# Substitutions in a nanobody designed against phosphoglycolate phosphatase

Target, phosphoglycolate phosphatase from Gammaproteobacteria: MNLSNCSAVFFDLDGTLIDSAKDLHFAVNQMLKDLAMAPTNLENIKNWIGNGTLKLVERALTHTNDNTNPDEITLQKAFNLFSNYYRDCVGEYSTLFPGVKELLVELLKNNTKIACITNKPLEFTEFLLQQNMISQFFSVICAGDNVKHKKPNPWPLIHAAESVNVEIKECIMIGDSQHDIAAAKSAGCQVIAVSYGYNHGQDIRQFNPDFVIDSLTELL

Starting nanobody (the binder), numbered sequentially along the chain: QVQLVESGGGLVQAGGSLRLSCAASGFIFGFLSMHWYRQAPGKEREWVAAIYIGLGYTHYADSVKGRFTISRDNAKNTVYLQMNSLKPEDTAVYYCNVKNDRGDEDYIDYWGQGTQVTVSA

This is the structural model for those sequences.
Amino acid sequence: MNLSNCSAVFFDLDGTLIDSAKDLHFAVNQMLKDLAMAPTNLENIKNWIGNGTLKLVERALTHTNDNTNPDEITLQKAFNLFSNYYRDCVGEYSTLFPGVKELLVELLKNNTKIACITNKPLEFTEFLLQQNMISQFFSVICAGDNVKHKKPNPWPLIHAAESVNVEIKECIMIGDSQHDIAAAKSAGCQVIAVSYGYNHGQDIRQFNPDFVIDSLTELL
Amino acid sequence: QVQLVESGGGLVQAGGSLRLSCAASGFIFGFLSMHWYRQAPGKEREWVAAIYIGLGYTHYADSVKGRFTISRDNAKNTVYLQMNSLKPEDTAVYYCNVKNDRGDEDYIDYWGQGTQVTVSA
Repeated sequence: MNLSNCSAVFFDLDGTLIDSAKDLHFAVNQMLKDLAMAPTNLENIKNWIGNGTLKLVERALTHTNDNTNPDEITLQKAFNLFSNYYRDCVGEYSTLFPGVKELLVELLKNNTKIACITNKPLEFTEFLLQQNMISQFFSVICAGDNVKHKKPNPWPLIHAAESVNVEIKECIMIGDSQHDIAAAKSAGCQVIAVSYGYNHGQDIRQFNPDFVIDSLTELL
Repeated sequence: QVQLVESGGGLVQAGGSLRLSCAASGFIFGFLSMHWYRQAPGKEREWVAAIYIGLGYTHYADSVKGRFTISRDNAKNTVYLQMNSLKPEDTAVYYCNVKNDRGDEDYIDYWGQGTQVTVSA
């Protein structure tokens, strides 16, 4: 697989570029402890990531409360606790996946435009990109709260292509989940799925990406 | 349920200053972004500035950078837009907007009624 002929590459953040599950795991367990609820394991966190942090908190509360959905007051309290802990620990345990910096350098060398397309809030996205010293590669960041519509809607991909002045057909989306694949298909751009990320415990191949890779190093 | 009340608009001469306020109530506290937009007569609504409640980052449209400052008062759940060095081109209705993260769906947009800012030459 060779990216030298595309005009832009779009990357998901969590589960594609950054292994961020451990930060979320810590914050969720601190929240659960404050609520006098049993902690959850990292594998559950990985299965719950991808739909935003409010949904993550809801899933954690539901799972630890005998599969009973929380009421809105409880959810608001829990999310506020989680949010405070996450602010304090974001970036602490997260790392880049293998090959990320090398691939970004290669794309920049070839004058390929690079965008980040994530459902994560902008401030945490910017912080993580800066902390891992990769923020300079990204011409566009489409985050959950600075876009008109989140993935799986194609809007962020189309917007990113327009922002860097390229045709969507000349773009490739690289992501780890079914909503990355759905957004790319709806936008009319190719999608490469990584097998190592977070897809709710489901095999990414069943969502029919154009290609599947086991490491970003396969694209060098 | 969510209520946004803007205030502080008015008539000001070019080069002057105004401070807009947006008081917000009735929404889930957490990872929120609060925004100012503006709409001049006959034009589309355009984004002006944002403040993010998590880490406190602020962002500005190029047309207002260095002249406008967005800030918040956590105790009052109020966002301010300090507008300095005003130009006639800043004349618009200014709207407060809150984006509330509800997880796997689009952020829910809440809008205020708007406050008029008129900058005379």

All structures and binding outcomes here are predictions from modelled interfaces, not measurements.

## D101→I

D101→I probably left the binder holding the target much less tightly. Binder D101, in CDR3, had only grazed target T53, L54, P121 and K150, yet the isoleucine variant could not be placed reliably. Losing a negative charge near K150 may have mattered more than those light contacts suggested. The starting design remained the parent sequence.

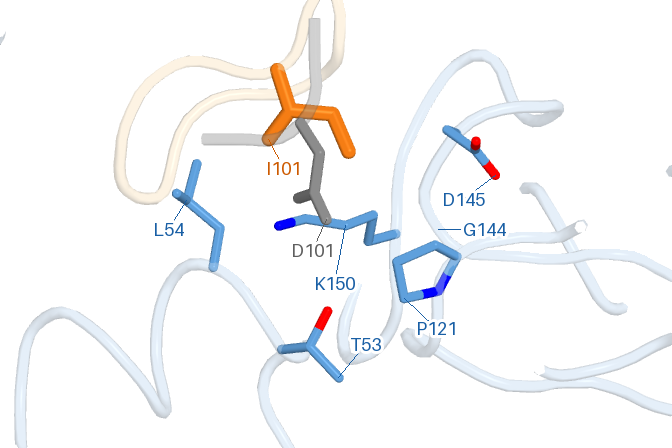
Binder D101→I near target T53, L54, P121 and K150, with the old side chain gray, the new one orange and target residues blue. The close-ups each come from a single predicted structure, whose polar contacts are dashed; the discussion ignores those that don't recur across predictions.

## L55→F and D104→E

This pair was expected to lower affinity and was not kept. Binder L55, in CDR2, had rested against target R87, E123, F124 and F127, while D104 in CDR3 touched target K55. Both substitutions preserved chemical character but added size. The variant had no dependable binding geometry, and neither could be blamed alone.

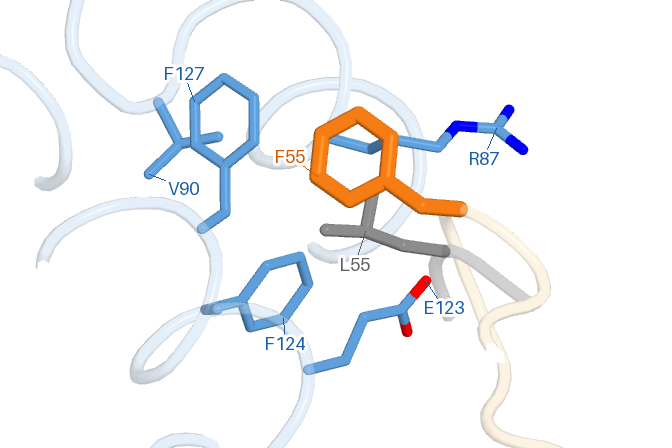
Binder L55→F beside target R87, V90, E123, F124 and F127.

## I53→S, G54→F and L55→F

With these CDR2 substitutions, binding was likely to be better, and the variant became the parent sequence. Binder G54 had offered only backbone hydrogen bonds, to target R87 and E123. F54 kept the bond to E123 and laid its ring against target S83, P121, E123 and F124. Binder F55 retained the leucine's partners and S53 stayed peripheral, although F31 lost target F79, F82 and S83. Fuller coverage of the hydrophobic surface around target F124 plausibly explained the gain.

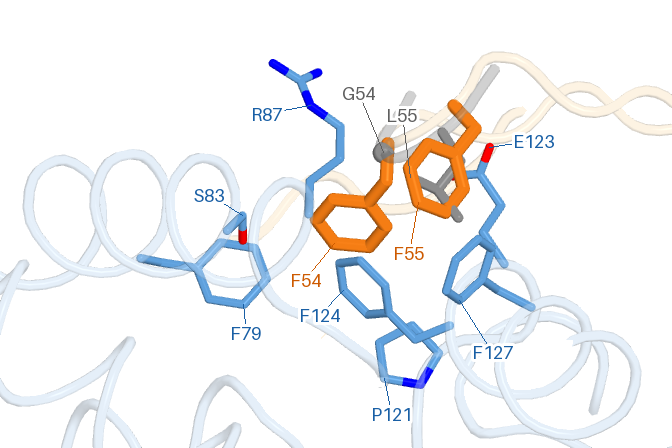
Binder G54→F and L55→F among target S83, R87, P121, E123, F124 and F127.

## F54→G

Restoring glycine probably loosened binding, so F54 stayed. Without that ring against target S83, P121, E123 and F124, the model found no convincing arrangement. This reversal isolated position 54 and supported a contribution from its side chain, whether by burying surface or by restraining the loop.

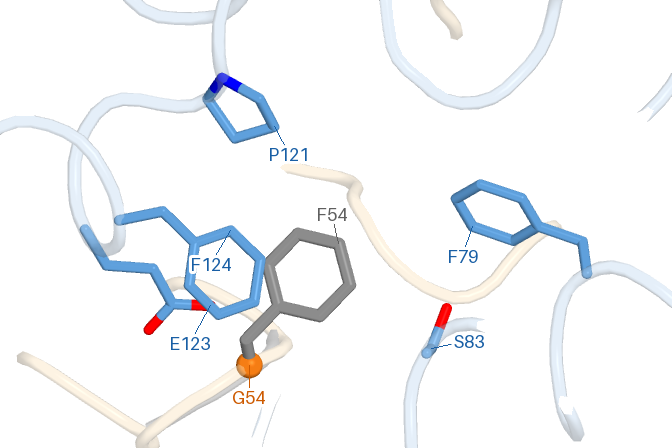
Binder F54→G near target S83, P121, E123 and F124.

## F55→H

F55→H was expected to lower affinity sharply and was discarded. Binder F55 had lain against target F124 and F127 and alongside R87 and E123, whereas histidine gave no trustworthy complex. Histidine is aromatic but polar, so this site, which had also accepted leucine, seemed to need hydrophobicity more than a ring.

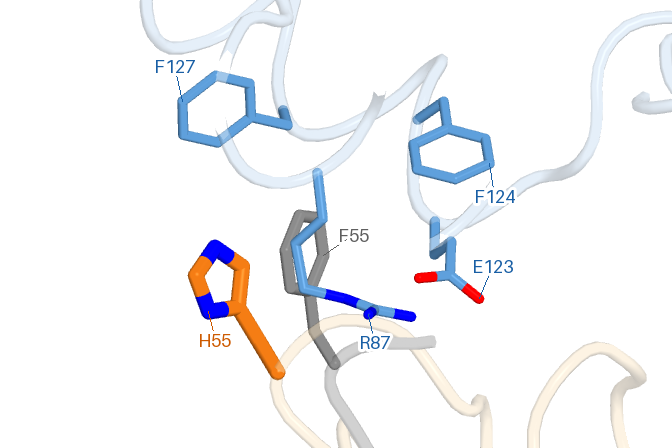
Binder F55→H beside target R87, E123, F124 and F127.

## G56→P

With proline at CDR2 position 56, binding was likely to be comparable, and the parent sequence was retained. Proline has no amide hydrogen, and the backbone hydrogen bond from binder G56 to target E123 disappeared. Binder F31 gained target T53, F79 and P121, while L32 and Y52 lost target D145. The bond appeared dispensable, or was offset by this rearrangement.

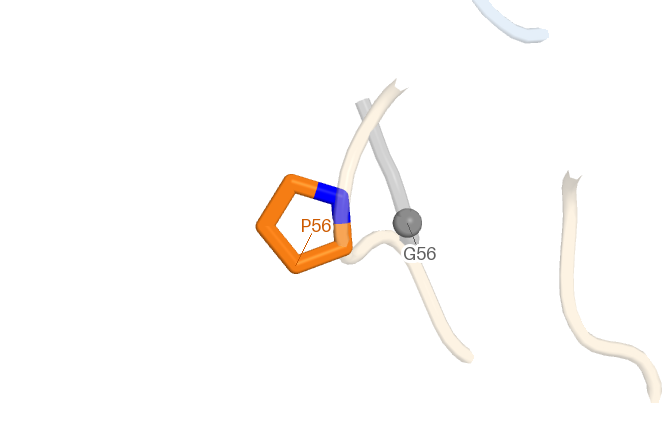
Binder G56→P, with the old binder laid onto the new pose and no target residue close enough to draw.

## Y52→R, F55→Y and K99→R

Together these probably weakened binding greatly, and none was kept. Binder Y52 in CDR2 had covered target L122, E123 and D145, and K99 in CDR3 had brushed D145. Arginine might seem suited to such acidic neighbours, but no reliable complex emerged. Losing the ring at 52 or adding a hydroxyl near target F124 at 55 could each have contributed.

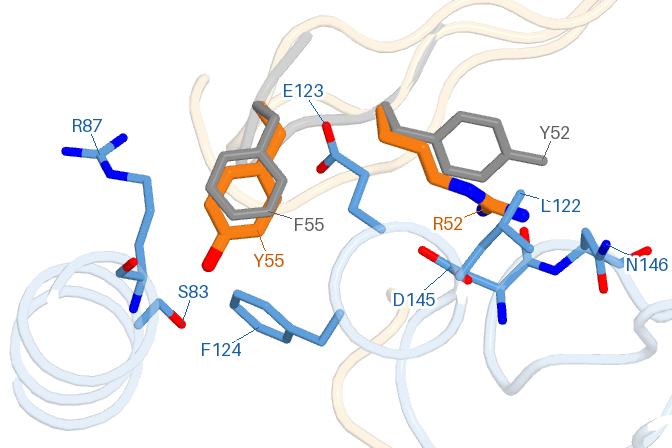
Binder Y52→R and F55→Y, laid onto the earlier design's pose, near target L122, E123, F124 and D145.

## E105→L

E105→L in CDR3 was expected to leave affinity intact, and the parent sequence stood. Binder E105 had made only slight contact with target K150, and L105 hydrogen-bonded to it through the backbone. Such a bond needs no particular side chain, which may explain why the charge could be spared.

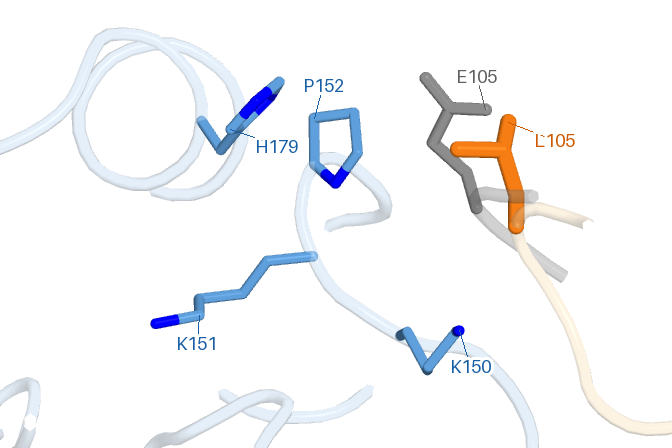
Binder E105→L near target K150, K151, P152 and H179.

## Y52→L, F54→S and D106→T

With this combination, binding was likely to be far poorer, and it was dropped. It removed the binder's rings from beside target L122 and F124, along with the CDR3 aspartate that hydrogen-bonded to target H149. The binder's position became uncertain, and the loss could not be divided among the substitutions.

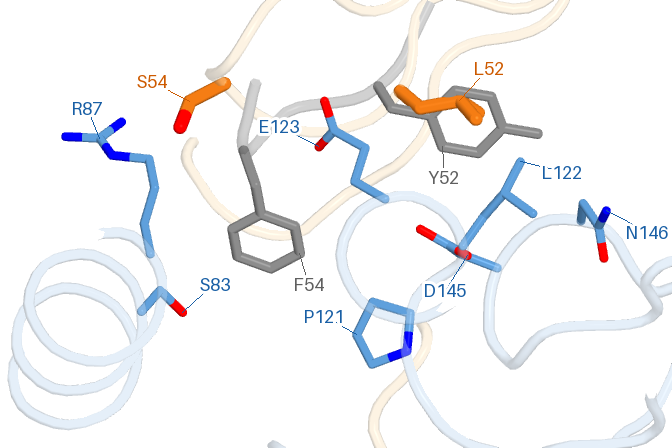
Binder Y52→L and F54→S, laid onto the earlier design's pose, near target S83, P121, L122, E123 and D145.

## F55→A and K99→N

These probably left the binder much less tightly bound and were rejected. Alanine is too short to cover target F124 and F127 as binder F55 had, and asparagine removed a positive charge near target D145. No credible complex was obtained. The result fitted a need for hydrophobic bulk at 55, though K99→N may have shared the blame.

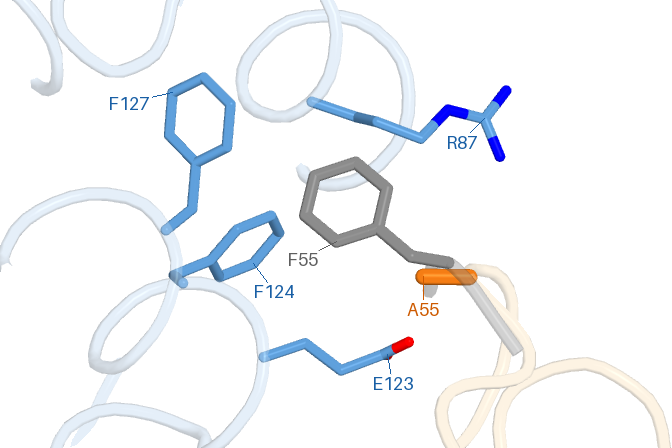
Binder F55→A, laid onto the earlier design's pose, beside target R87, E123, F124 and F127.

## F29→L, F55→D and Y107→R

This set was expected to lower affinity severely and was not carried forward. Binder F29 in CDR1 had touched target L54, L75 and Q76. Binder Y107 in CDR3 had hydrogen-bonded to the backbone of target G144 and D145 and lain against V147 and K150. The variant could not be positioned with confidence. Like charges near each other, binder D55 by target E123 and binder R107 by target K150, were possible causes.

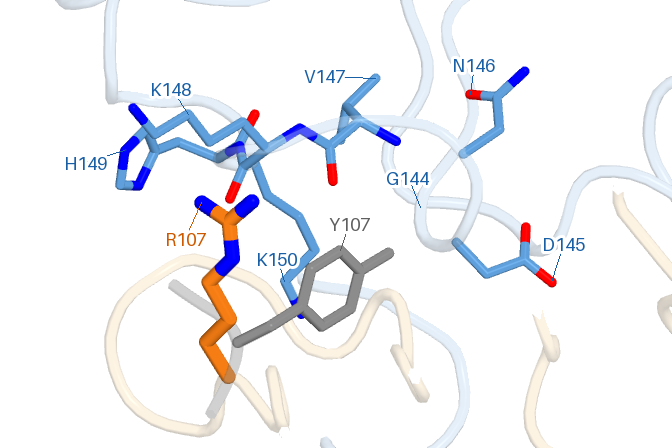
Binder Y107→R, laid onto the earlier design's pose, near target G144, D145, V147 and K150.

## L32→P

With proline at CDR1 position 32, binding was likely to be far better, and this variant became the parent sequence. Binder L32 had touched target D145, while P32 made no lasting contact. The neighbouring F31, however, gained target T53, F79 and S83, as binder F54 gave up S83 and P121 and F55 gave up R87. Proline restricts the backbone, so it may have held CDR1 in a shape that seated F31 well.

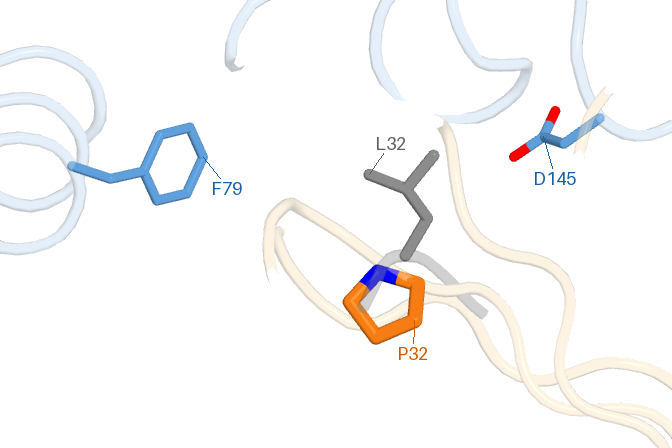
Binder L32→P near target F79 and D145.

## F54→V

F54→V probably loosened binding, and phenylalanine was retained. Binder V54 preserved the backbone hydrogen bonds to target R87 and E123 and still touched F124, but did not reach Y86 as F54 now did. Binder F55 also lost target V90. New backbone bonds from binder G56 and Y57 to target E123 apparently could not make up for the smaller hydrophobic surface.

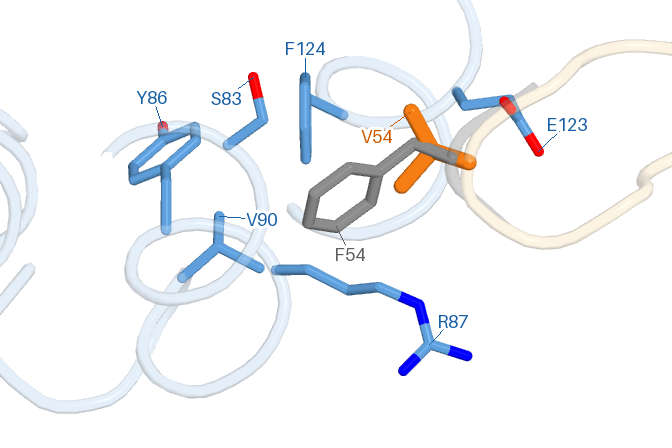
Binder F54→V among target Y86, R87, V90, E123 and F124.

## S53→L

S53→L was expected to lower affinity, so serine stayed. Binder S53 had only skimmed target E123, and leucine only skimmed R87 and E123. These contacts did not explain the loss, though a bulkier residue may have disturbed CDR2 itself.

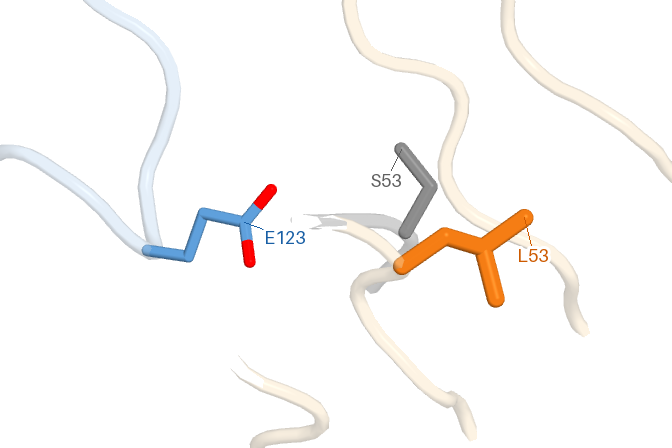
Binder S53→L near target E123.

## F29→T and D104→E

With this pair, binding was likely to be better, and both entered the parent sequence. Binder F29 had touched target L54, E72, L75 and Q76, whereas the smaller T29 sat against L54 and F79. Binder D104 had hydrogen-bonded to target N51, but E104 had no persistent partner. Elsewhere, binder K99 met target D145, R102 met L54, and Y107 hydrogen-bonded to the backbone of N119. CDR3 may have settled more favorably, but neither substitution was tested alone.

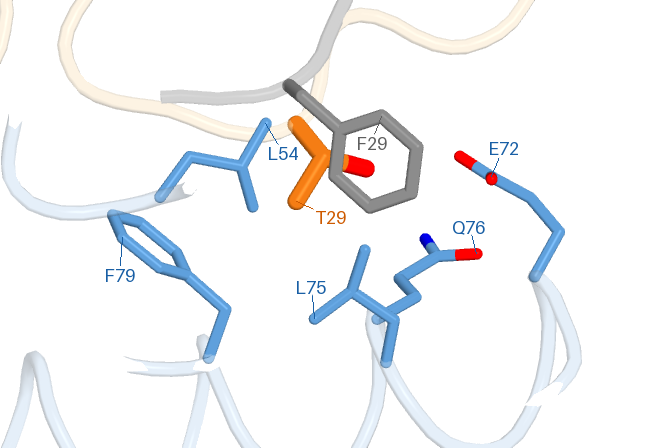
Binder F29→T near target L54, E72, L75, Q76 and F79.

## Y107→L

Y107→L probably weakened binding and was not kept. Binder Y107 had spanned target G144, D145 and K150 and hydrogen-bonded to the backbone of N119, while leucine touched only D145. Binder T29 gained contacts around target E72, but F31 lost T53 and F82. This loop-lined site appeared to suit tyrosine's combination of a broad ring and a hydroxyl.

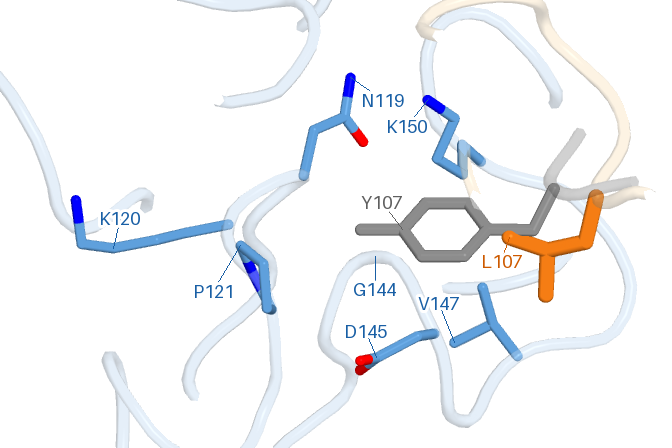
Binder Y107→L near target N119, G144, D145 and K150.

## G30→I and R102→W

These were expected to lower affinity greatly and were rejected. Binder G30 in CDR1 had scarcely reached target F79, and I30 engaged N80. In CDR3, R102 had touched target L54, and W102 added L75, Q76, F79 and a hydrogen bond to E72. Meanwhile binder F27 lost target Q76, T29 lost L54 and F31 lost T53. Despite making new contacts, the added bulk may have pushed CDR1 out of place.

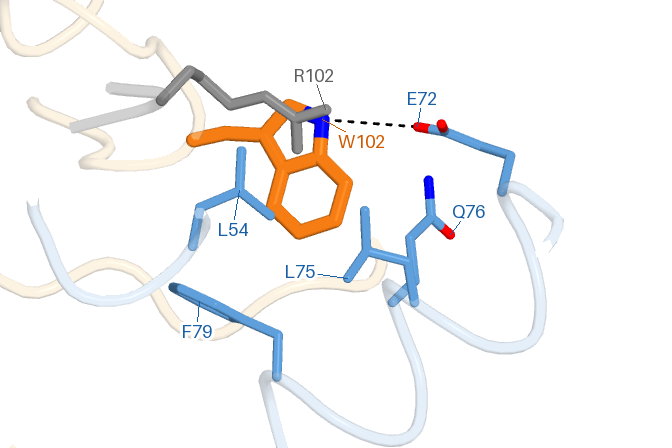
Binder R102→W among target L54, E72, L75, Q76 and F79.

## The resulting design

The best design carried F29→T, L32→P, I53→S, G54→F, L55→F and D104→E. It was predicted to bind far better than the starting nanobody, with a confidently modelled interface.

Final sequence: QVQLVESGGGLVQAGGSLRLSCAASGFITGFPSMHWYRQAPGKEREWVAAIYSFFGYTHYADSVKGRFTISRDNAKNTVYLQMNSLKPEDTAVYYCNVKNDRGEEDYIDYWGQGTQVTVSA

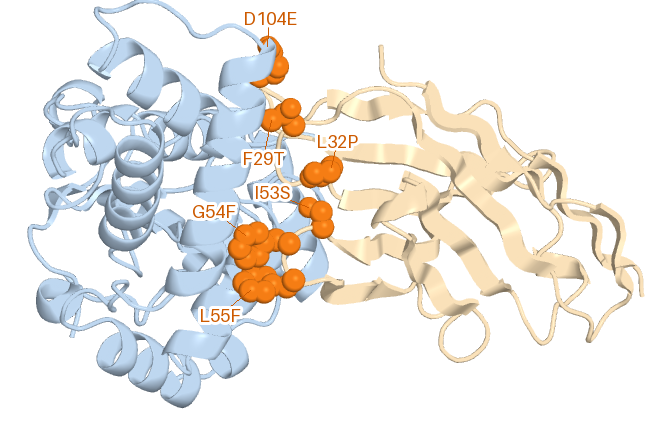
The whole final complex, with the target pale blue, the binder pale orange and side chains that differ from the start as orange spheres.

## What this target wants from a binder

The predictions favored large hydrophobic side chains on the helical surface around target F124. Binder F31 covered target T53, F79, F82 and S83, F54 covered Y86, R87 and V90, and F55 reached F127, with each also touching F124. The backbone at 54 and 55 hydrogen-bonded to target E123. Nearby, binder Y52 and H59 lay against target L122, with H59 hydrogen-bonding to E126.

The target's loops were matched by polar chemistry. Binder D101 formed a salt bridge with target K150, D106 hydrogen-bonded to H149, and Y107 reached the backbone of N119. Of these, D101 and Y107 were supported by single substitutions.

Away from the main contacts, the models favored proline at binder 32 and serine over leucine at 53, and tolerated changes at 56 and 105. They argued against shrinking 54, making 55 polar, or placing aliphatic residues at 101 or 107. Added bulk at 30 and 102 together was also disfavored.